An edge of the RQC P-site tRNA stabilizing factor from Clostridiales bacterium poses a mixed chemical problem. Basic loops, acidic side chains, greasy patches and exposed backbone lie close together, so a binder must cover nonpolar surface while offering partners to the polar groups it takes out of water. The binder here is a 124-residue nanobody. All structures and binding outcomes below are computed, not measured.

Target sequence: MRIDKFLKVSRIIKRRTIANEAADNGRISVNGKVVKPSYDIKINDIVEIKFGDQTSKFKITAIPTKQSVRTDEVAEMID

Starting nanobody: QVQLQESGGGLEQAGDSLRLSCAASGLTSRSGGSGWFRQAPGKEREFVAYIRLSDGSTYYTNSVKGRFTISRDNAKNTVYLQMNSLKPEDTAVYYCARALVPLLGFRPDDMTYWGQGTQVTVSS

Folding the sequences together gives this model.
């Protein structure tokens, strides 16, 4: 699953244009490396999302099987 | 599971004050923020106020600036909306909401979790 689709399906960033812009502008890192919107997610990936001076961090715990899921089914938020 | 529970709604007179509370459970992260939206009968849900949980920065829709104050108690995992100088136009169901990432805007679609809502009614 592409990371931009994951963010929408998991409800972390439901607006597709915001998710795509974040990845295209280098604001999304996986395991310490900046990724493209097309990055294929893996279980246990550590994702960081940056907007200005703010960061959100989470671990992918499952790959979604539906078009929309609860965030806590597929991700664990990390401080 | 993550749950948001609003409380403090009720019937008030114009000019009175009311404080809403939103208690969160099942989520310990300080990422993103929490806010309030409202929906009057026959209208779309609209942004009222938002607070970033990491640094306490606050944001308000223009019609409530100077009258409403959003605040947080991170130890209690609770967000408050102090509503002063209430007007009949403030009558709505007020929803607590939580975003997990920093926001560029304050649309309902930017929120990950929602409460069930609490009714606020302001009579003339």
């Amino acid at each position: 699953m592409r990371i931009d689709k994951f963010l929408k399906v998991s409800r972390i960033i439901k607006r597709r244009t915001i998710a795509n812009e974040a990845a295209d502008n280098g604001r999304i890192s996986v395991n310490g490396k900046v990724v493209k919107p097309s990055y294929d997610i893996k279980i246990n990936d550590i994702v960081e999302i940056k907007f200005g001076d703010q960061t959100s961090k989470f671990k992918i715990t499952a790959i979604p099987t539906k078009q929309s899921v609860r965030t806590d089914e597929v991700a664990e938020m990390i401080d | 599971q993550v749950q948001l529970q609003e409380s403090g709604g009720g019937l008030e007179q114009a000019g009175d004050s009311l404080r809403l509370s939103c208690a969160a459970s099942g989520l310990t992260s300080r990422s993103g923020g929490s806010g309030w939206f409202r929906q009057a009968p026959g209208k779309e849900r609209e942004f009222v106020a938002y607070i970033r949980l990491s640094d306490g920065s606050t944001y308000y829709t223009n019609s409530v600036k100077g009258r409403f104050t959003i605040s947080r108690d991170n130890a209690k995992n609770t967000v408050y909306l102090q509503m002063n100088s209430l007007k009949p136009e403030d009558t709505a169901v007020y929803y607590c909401a939580r975003a997990l990432v920093p926001l560029l805007g304050f649309r309902p679609d930017d929120m990950t979790y929602w409460g069930q809502g609490t009714q606020v009614t302001v009579s003339s």

Numbering is sequential along each chain and follows no antibody scheme. At the start, the binder's CDR1 loop meets target Ser56, Met77 and Asp79, and CDR2 meets target Gln54. CDR3 spans the target's basic loop, Arg11 to Arg15, and the strands bearing Phe51 and Ser56. Every mutation is in the binder, and each design is made from and compared with the running best, initially the starting nanobody.

Design 1. How would Asp109→Gln with Asp110→Glu change the binder's engagement with the target?

Prediction: Modelled engagement weakens. Both CDR3 aspartates originally meet target Arg15, Asp109 by packing and Asp110 through a salt bridge. The variant cannot be placed reliably, so its contacts are unknown. Removing one negative charge and displacing another may suit the arginine less well.

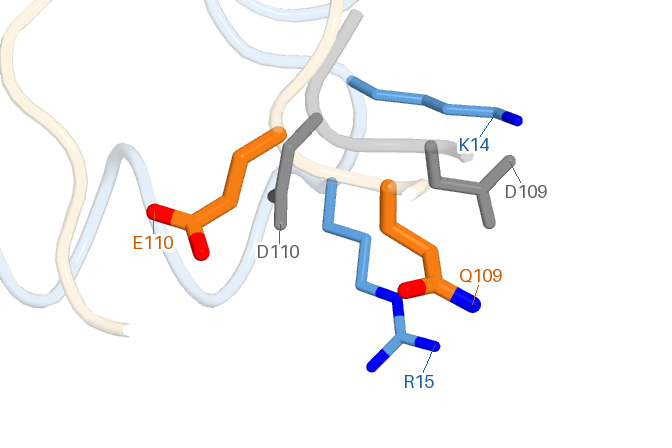
Asp109→Gln and Asp110→Glu near target Lys14 and Arg15, with old side chains gray, new ones orange and target residues blue. Only one of the repeated predictions is pictured each time, with dashes for its possible hydrogen bonds; some don't hold up in repeat predictions, and the text doesn't count them.

Design 2. With Ser31→Ala and Thr112→Leu, is binding stronger or weaker?

Prediction: Weaker, as computed. In CDR1, Ser31 rests against target Ser56, while CDR3's Thr112 lies against target Arg11 and hydrogen-bonds to its backbone. No dependable complex emerges for the variant. Each mutation removes a hydroxyl, a plausible cost beside polar groups, but their effects cannot be separated.

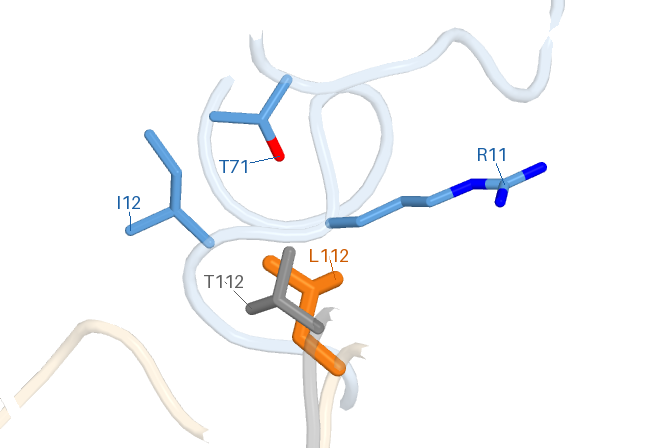
Thr112→Leu beside target Arg11, Ile12 and Thr71.

Design 3. Do Ser31→Asn and Gly105→Pro make a gain-of-affinity pair?

Prediction: Yes, predicted affinity improves, and this becomes the running best. Binder Asn31 keeps the contact with target Ser56, adds Met77, and hydrogen-bonds to the target backbone at Lys57 and Ile78. An amide reaches farther than a hydroxyl and has separate donor and acceptor groups, which suits exposed backbone. In CDR3, Gly105 only grazes target Arg15 and Pro105 makes no lasting contact, but nearby Leu103 now meets target Ile18. Proline may help by restricting the loop, so either mutation could contribute.

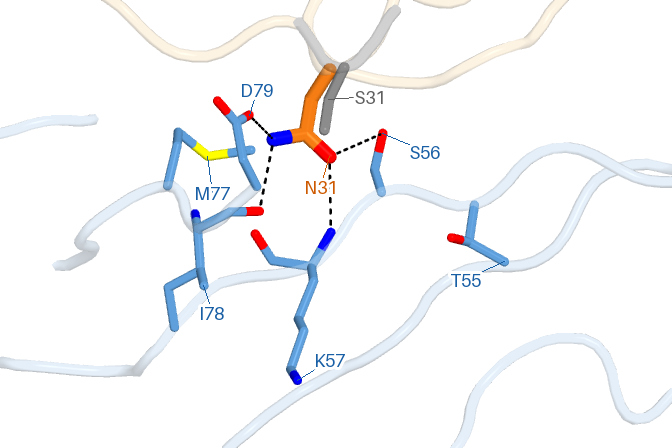
Ser31→Asn among target Ser56, Lys57, Met77 and Ile78.

Design 4. What change in predicted affinity results from Leu104→Gly?

Prediction: It falls sharply. Leu104 in CDR3 has no persistent target contact in the running best, and the variant's placement is uncertain, so contacts do not explain the loss. Perhaps leucine supports the loop's shape, which flexible glycine would loosen.

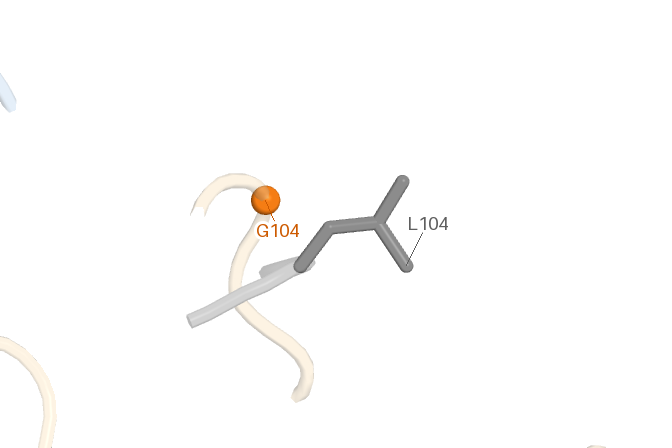
Leu104→Gly laid onto the earlier design's pose, with no target residue close enough to draw.

Design 5. How does binding shift, if at all, with Asn31→Gly?

Prediction: Computed binding shifts far downward. Glycine has no side chain to lie against target Ser56 and Met77 or reach the backbone of Lys57 and Ile78, and no trustworthy pose is found. This single mutation supports the inference that the binder's asparagine is an anchor.

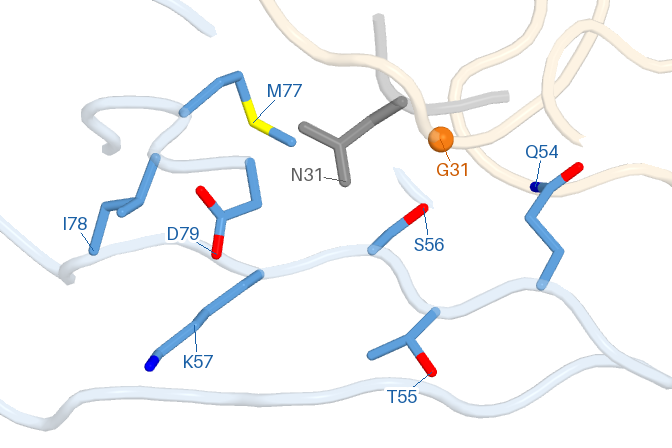
Asn31→Gly near target Ser56, Lys57, Met77 and Ile78.

Design 6. Does the Leu27→Val variant lose affinity for the target?

Prediction: Yes, predicted affinity is lost. Leu27 in CDR1 just brushes target Met77, whereas valine holds no regular contact. Both are nonpolar, so valine's shorter reach may be the problem, although so light a contact is only a partial explanation.

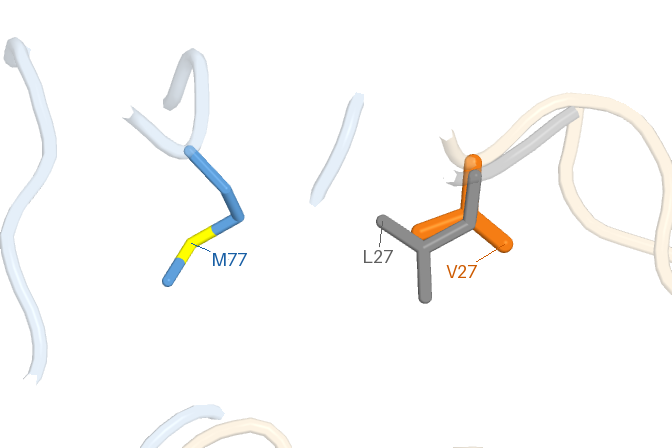
Leu27→Val beside target Met77.

Design 7. How would Thr112→Gln change engagement with the target?

Prediction: It greatly weakens modelled engagement. The binder's threonine both packs against target Arg11 and bonds to its backbone, while the glutamine variant has no reliable pose. Glutamine can also form hydrogen bonds, so polarity alone seems insufficient. The site probably suits a short side chain that holds its hydroxyl near the main chain.

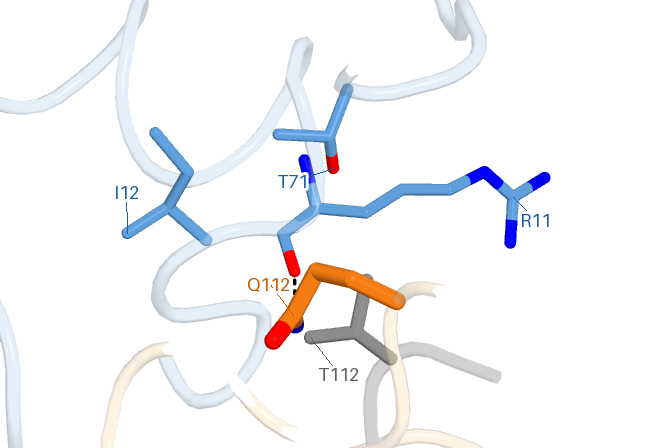
Thr112→Gln near target Arg11, Ile12 and Thr71.

Design 8. Which word fits the Leu103→Val variant's binding, stronger or weaker?

Prediction: Weaker binding is expected. Leu103 in CDR3 touches both Ile18 on a target helix and Phe51 on a target strand. Valine keeps only Phe51. Being a carbon shorter, it apparently cannot span this hydrophobic patch.

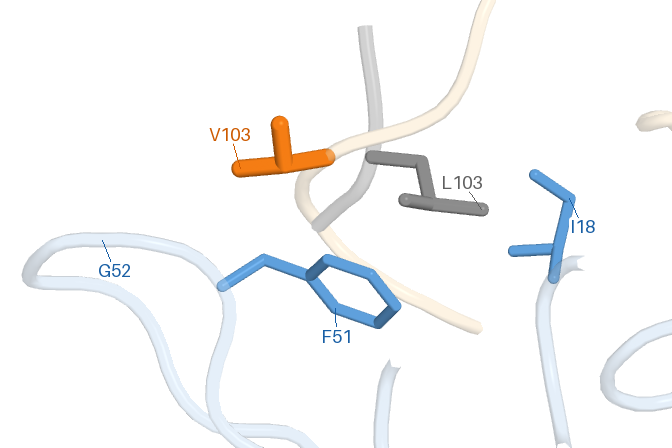
Leu103→Val with target Ile18, Phe51 and Gly52.

Design 9. Does Arg107→Gly together with Asp109→Glu bring a gain of affinity?

Prediction: No, predicted affinity is greatly reduced. Both original CDR3 residues lie against target Arg15, with binder Arg107 bringing a like charge close. Removing that repulsion might seem helpful, but glycine also gives up packing and frees the backbone, while glutamate moves a carboxylate outward. With the variant's pose unresolved, any of these could be responsible.

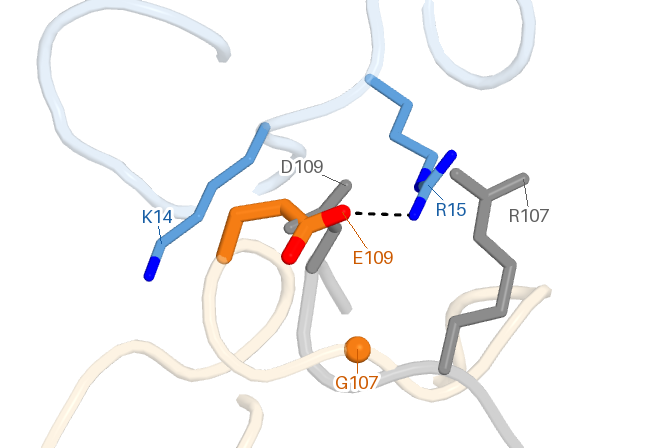
Arg107→Gly and Asp109→Glu near target Lys14 and Arg15.

Design 10. What happens to predicted affinity with Leu103→Val and Met111→Gln?

Prediction: It falls steeply. In the running best, binder Leu103 bridges target Ile18 and Phe51, and binder Met111 bonds through its backbone to target Lys14. The variant has no convincing placement. Valine alone costs less in design 8, suggesting that glutamine adds harm, perhaps because the methionine side chain helps position CDR3.

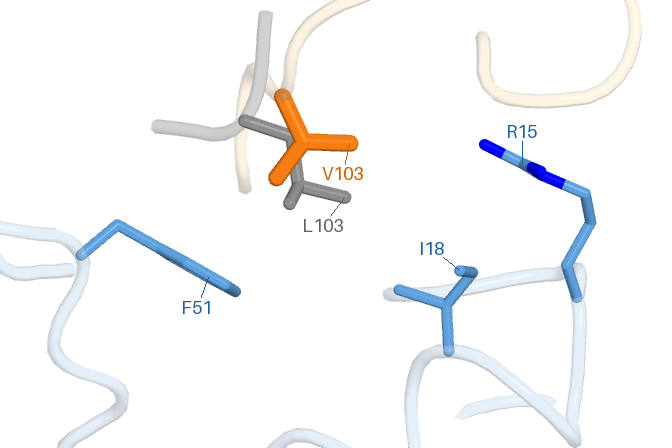
Leu103→Val laid onto the earlier design's pose, near target Arg15, Ile18 and Phe51.

Design 11. Can you tell how binding shifts, if at all, with Asp110→Glu alone?

Prediction: Modelled binding shifts downward. Glutamate keeps the salt bridge to target Arg15 and adds packing against it, and binder Asp55 gains a hydrogen bond to target Gln54. These contacts do not account for the decline. A longer, more flexible side chain may pay more to hold the same charge pair.

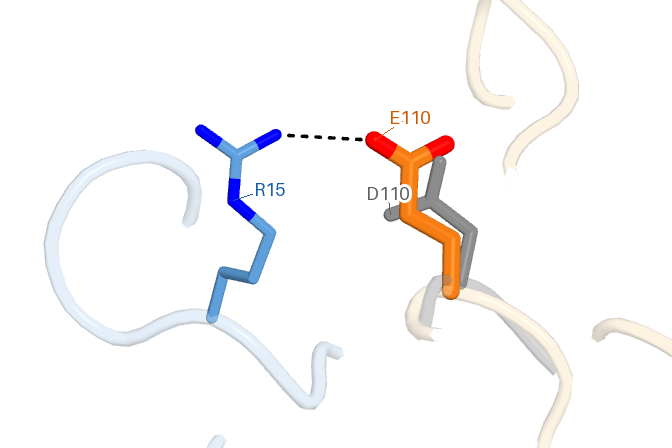
Asp110→Glu beside target Arg15.

Design 12. Does a variant carrying Thr28→Leu and Asn31→Glu lose affinity?

Prediction: Yes, much of the predicted affinity is lost. Binder Thr28 only skims target Asp79, whereas binder Asn31 bonds to the target backbone at Lys57 and Ile78. The new contacts cannot be established. Glutamate lacks the amide's donor and brings negative charge near target Asp79, making it a plausible culprit, though leucine may share the blame.

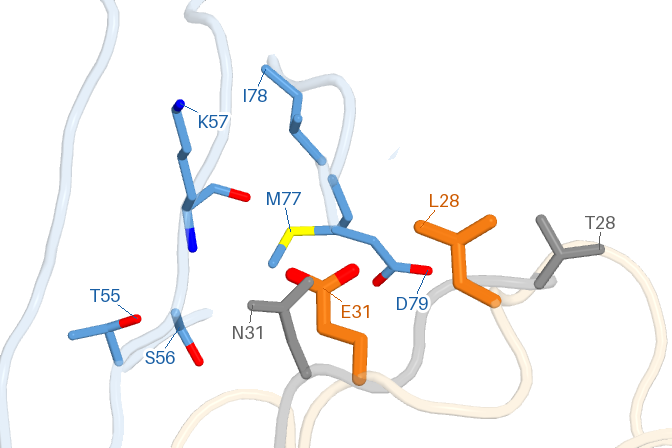
Thr28→Leu and Asn31→Glu laid onto the earlier design's pose, near target Lys57, Ile78 and Asp79.

Design 13. How would Leu27→Phe with Ser29→Asn alter engagement?

Prediction: Computed engagement becomes far weaker. Beforehand, binder Leu27 lightly touches target Met77, and binder Ser29 packs on that methionine and hydrogen-bonds to target Asp79. Two larger side chains may crowd this part of CDR1, but there is no reliable pose to confirm it.

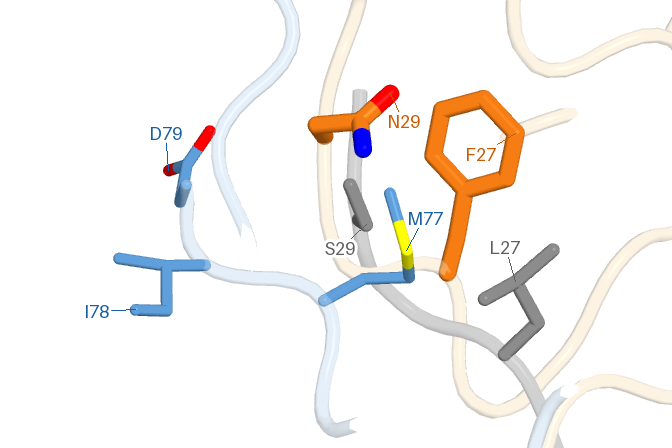
Leu27→Phe and Ser29→Asn beside target Met77, Ile78 and Asp79.

Design 14. Is binding stronger or weaker with Asp55→Ser and Thr112→Ile?

Prediction: Much weaker, as modelled. Asp55 in CDR2 has only a glancing contact with target Gln54, while binder Thr112 bonds to the backbone of target Arg11. Isoleucine keeps threonine's branching but lacks its hydroxyl. That fits the other losses at this position, although the paired mutation and an uncertain pose leave the cause open.

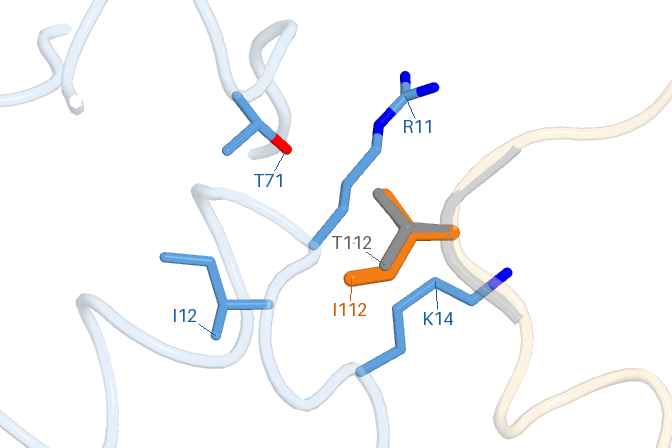
Thr112→Ile laid onto the earlier design's pose, near target Arg11, Ile12, Lys14 and Thr71.

Design 15. Is Val101→His plus Asp110→Trp a gain-of-affinity combination?

Prediction: No, expected affinity drops heavily. Val101 in CDR3 sits against target Ile13 and Phe51, and binder Asp110 pairs with target Arg15. The variant yields no credible complex. Histidine brings a polar ring to a greasy patch and tryptophan replaces a charge with bulk, so either could disrupt the fit.

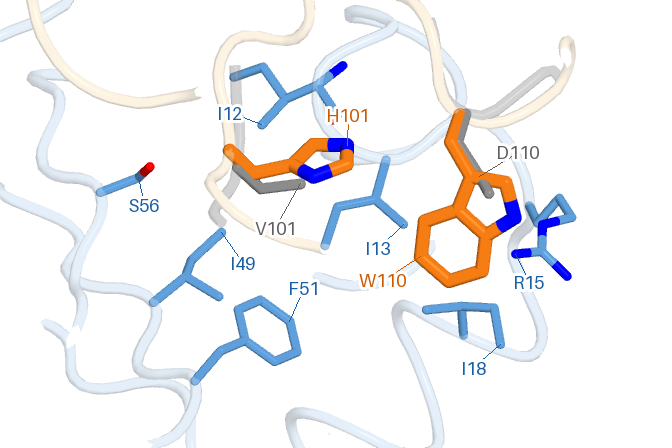
Val101→His and Asp110→Trp laid onto the earlier design's pose, near target Ile13, Arg15 and Phe51.

Design 16. How does predicted affinity respond to Pro102→Thr?

Prediction: It rises greatly, and this becomes the running best. Pro102 in CDR3 packs against target Phe51 and Gln54. Threonine instead hydrogen-bonds to Gln54 through both its backbone and its side chain. Replacing proline frees a backbone NH and relaxes the loop's geometry, which may improve the fit to this strand. Elsewhere, binder Leu100 gains packing on target Ile12. The gain comes even though binder Arg52 and Ser54 let go of target Gln54, and binder Asp55 approaches the like charge of target Asp53.

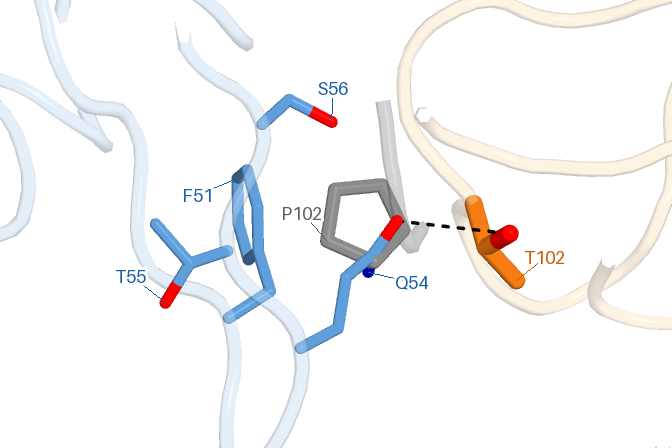
Pro102→Thr with target Phe51, Gln54, Thr55 and Ser56.

Design 17. Which way does binding shift, if at all, with Leu27→Glu and Thr102→Phe?

Prediction: Computed binding shifts upward, making this the running best. Binder Glu27 packs on target Met77, as leucine does in the preceding design, presumably using its nonpolar stem. Binder Phe102 trades threonine's hydrogen bonds for packing against target Gln54. Binder Arg52 and Ser54 regain that glutamine, and the backbone of binder Val2 bonds to target Asp72. Meanwhile, binder Ser29 loses its bond to target Asp79, and binder Leu100 leaves target Ile12. Neither mutation can be credited alone, but threonine's bonds appear dispensable, so the earlier gain may owe more to removing proline.

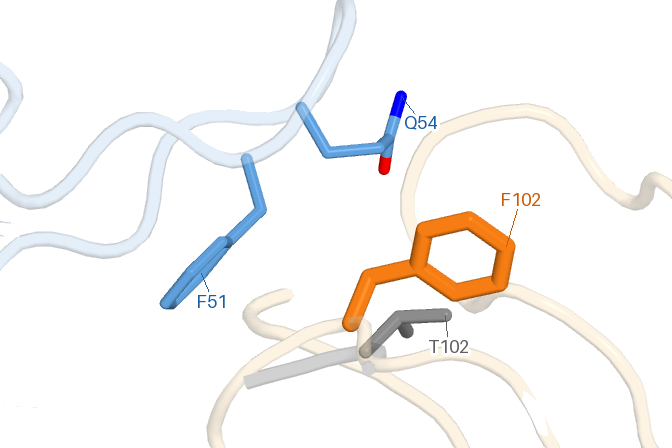
Thr102→Phe beside target Phe51 and Gln54.

Design 18. Does the binder lose affinity with Asn31→Val and Arg52→Asn?

Prediction: Yes, a large loss is predicted. Valine's side chain cannot reproduce the bonds from binder Asn31 to the target backbone. In CDR2, Arg52 forms a salt bridge with target Asp53 and leans on target Gln54, and asparagine has neither its charge nor its reach. Both losses may matter, though the variant's pose is undetermined.

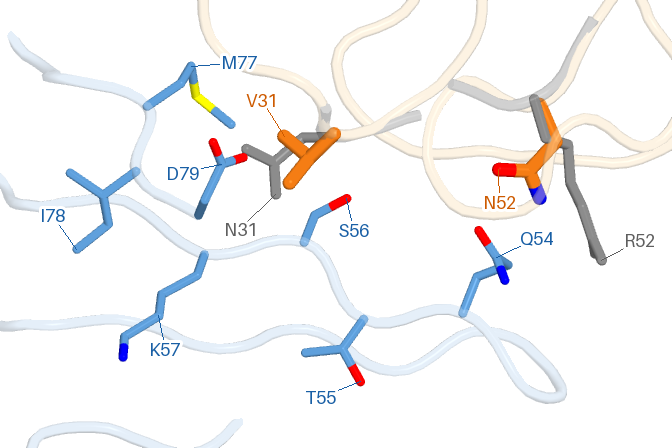
Asn31→Val and Arg52→Asn laid onto the earlier design's pose, near target Gln54, Lys57, Met77 and Ile78.

Design 19. How would Val101→Arg change the binder's engagement with the target?

Prediction: It severely weakens modelled engagement. The binder's valine nestles against target Ile13 and Phe51, whereas the arginine variant cannot be positioned with confidence. A long, charged side chain is probably costly to bury here, consistent with the result for the histidine-bearing design 15.

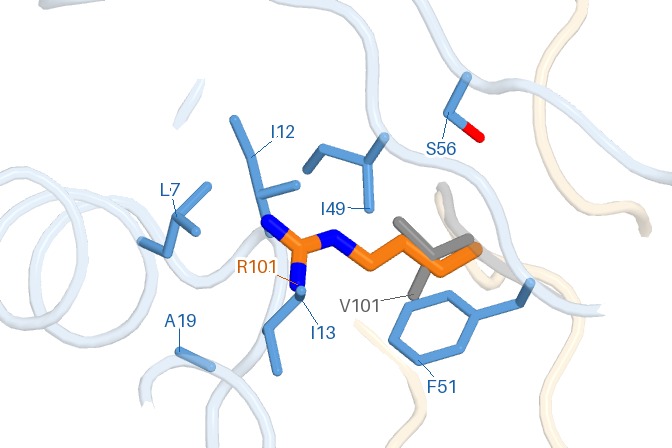
Val101→Arg laid onto the earlier design's pose, among target Ile12, Ile13, Ile49 and Phe51.

The overall best is design 17, which carries Leu27→Glu, Ser31→Asn, Pro102→Phe and Gly105→Pro relative to the start. Its interface is confidently modelled, and its predicted binding is far better than the starting nanobody's.

Final sequence: QVQLQESGGGLEQAGDSLRLSCAASGETSRNGGSGWFRQAPGKEREFVAYIRLSDGSTYYTNSVKGRFTISRDNAKNTVYLQMNSLKPEDTAVYYCARALVFLLPFRPDDMTYWGQGTQVTVSS

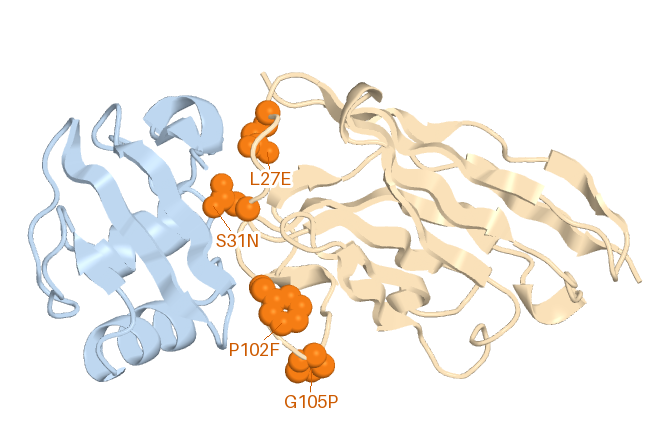
The whole final complex, with the target pale blue, the binder pale orange and side chains that differ from the start as orange spheres.

The predictions favor compact polar side chains where the target exposes backbone: binder Asn31 for target Lys57 and Ile78, and binder Thr112 for target Arg11. On the hydrophobic patch of target Ile13, Ile18 and Phe51, they favor a small nonpolar residue at binder position 101 and leucine's reach at 103. Opposite target Arg15, aspartate is preferred to glutamate at binder position 110. At binder position 102, beside target Gln54, threonine does much better than proline, and phenylalanine does better still when accompanied by Glu27. The best design also pairs binder Arg52 with target Asp53 and sets binder Leu100 against target Ser56, Thr71 and Met77, though neither position is tested alone.

The predictions disfavor changing the binder's Asn31 or Thr112, putting bulky polar or charged groups at 101, and shortening 27 or 103 to valine. They also disfavor glycine at 104, where a residue with no lasting target contact may still hold the binding loop in shape.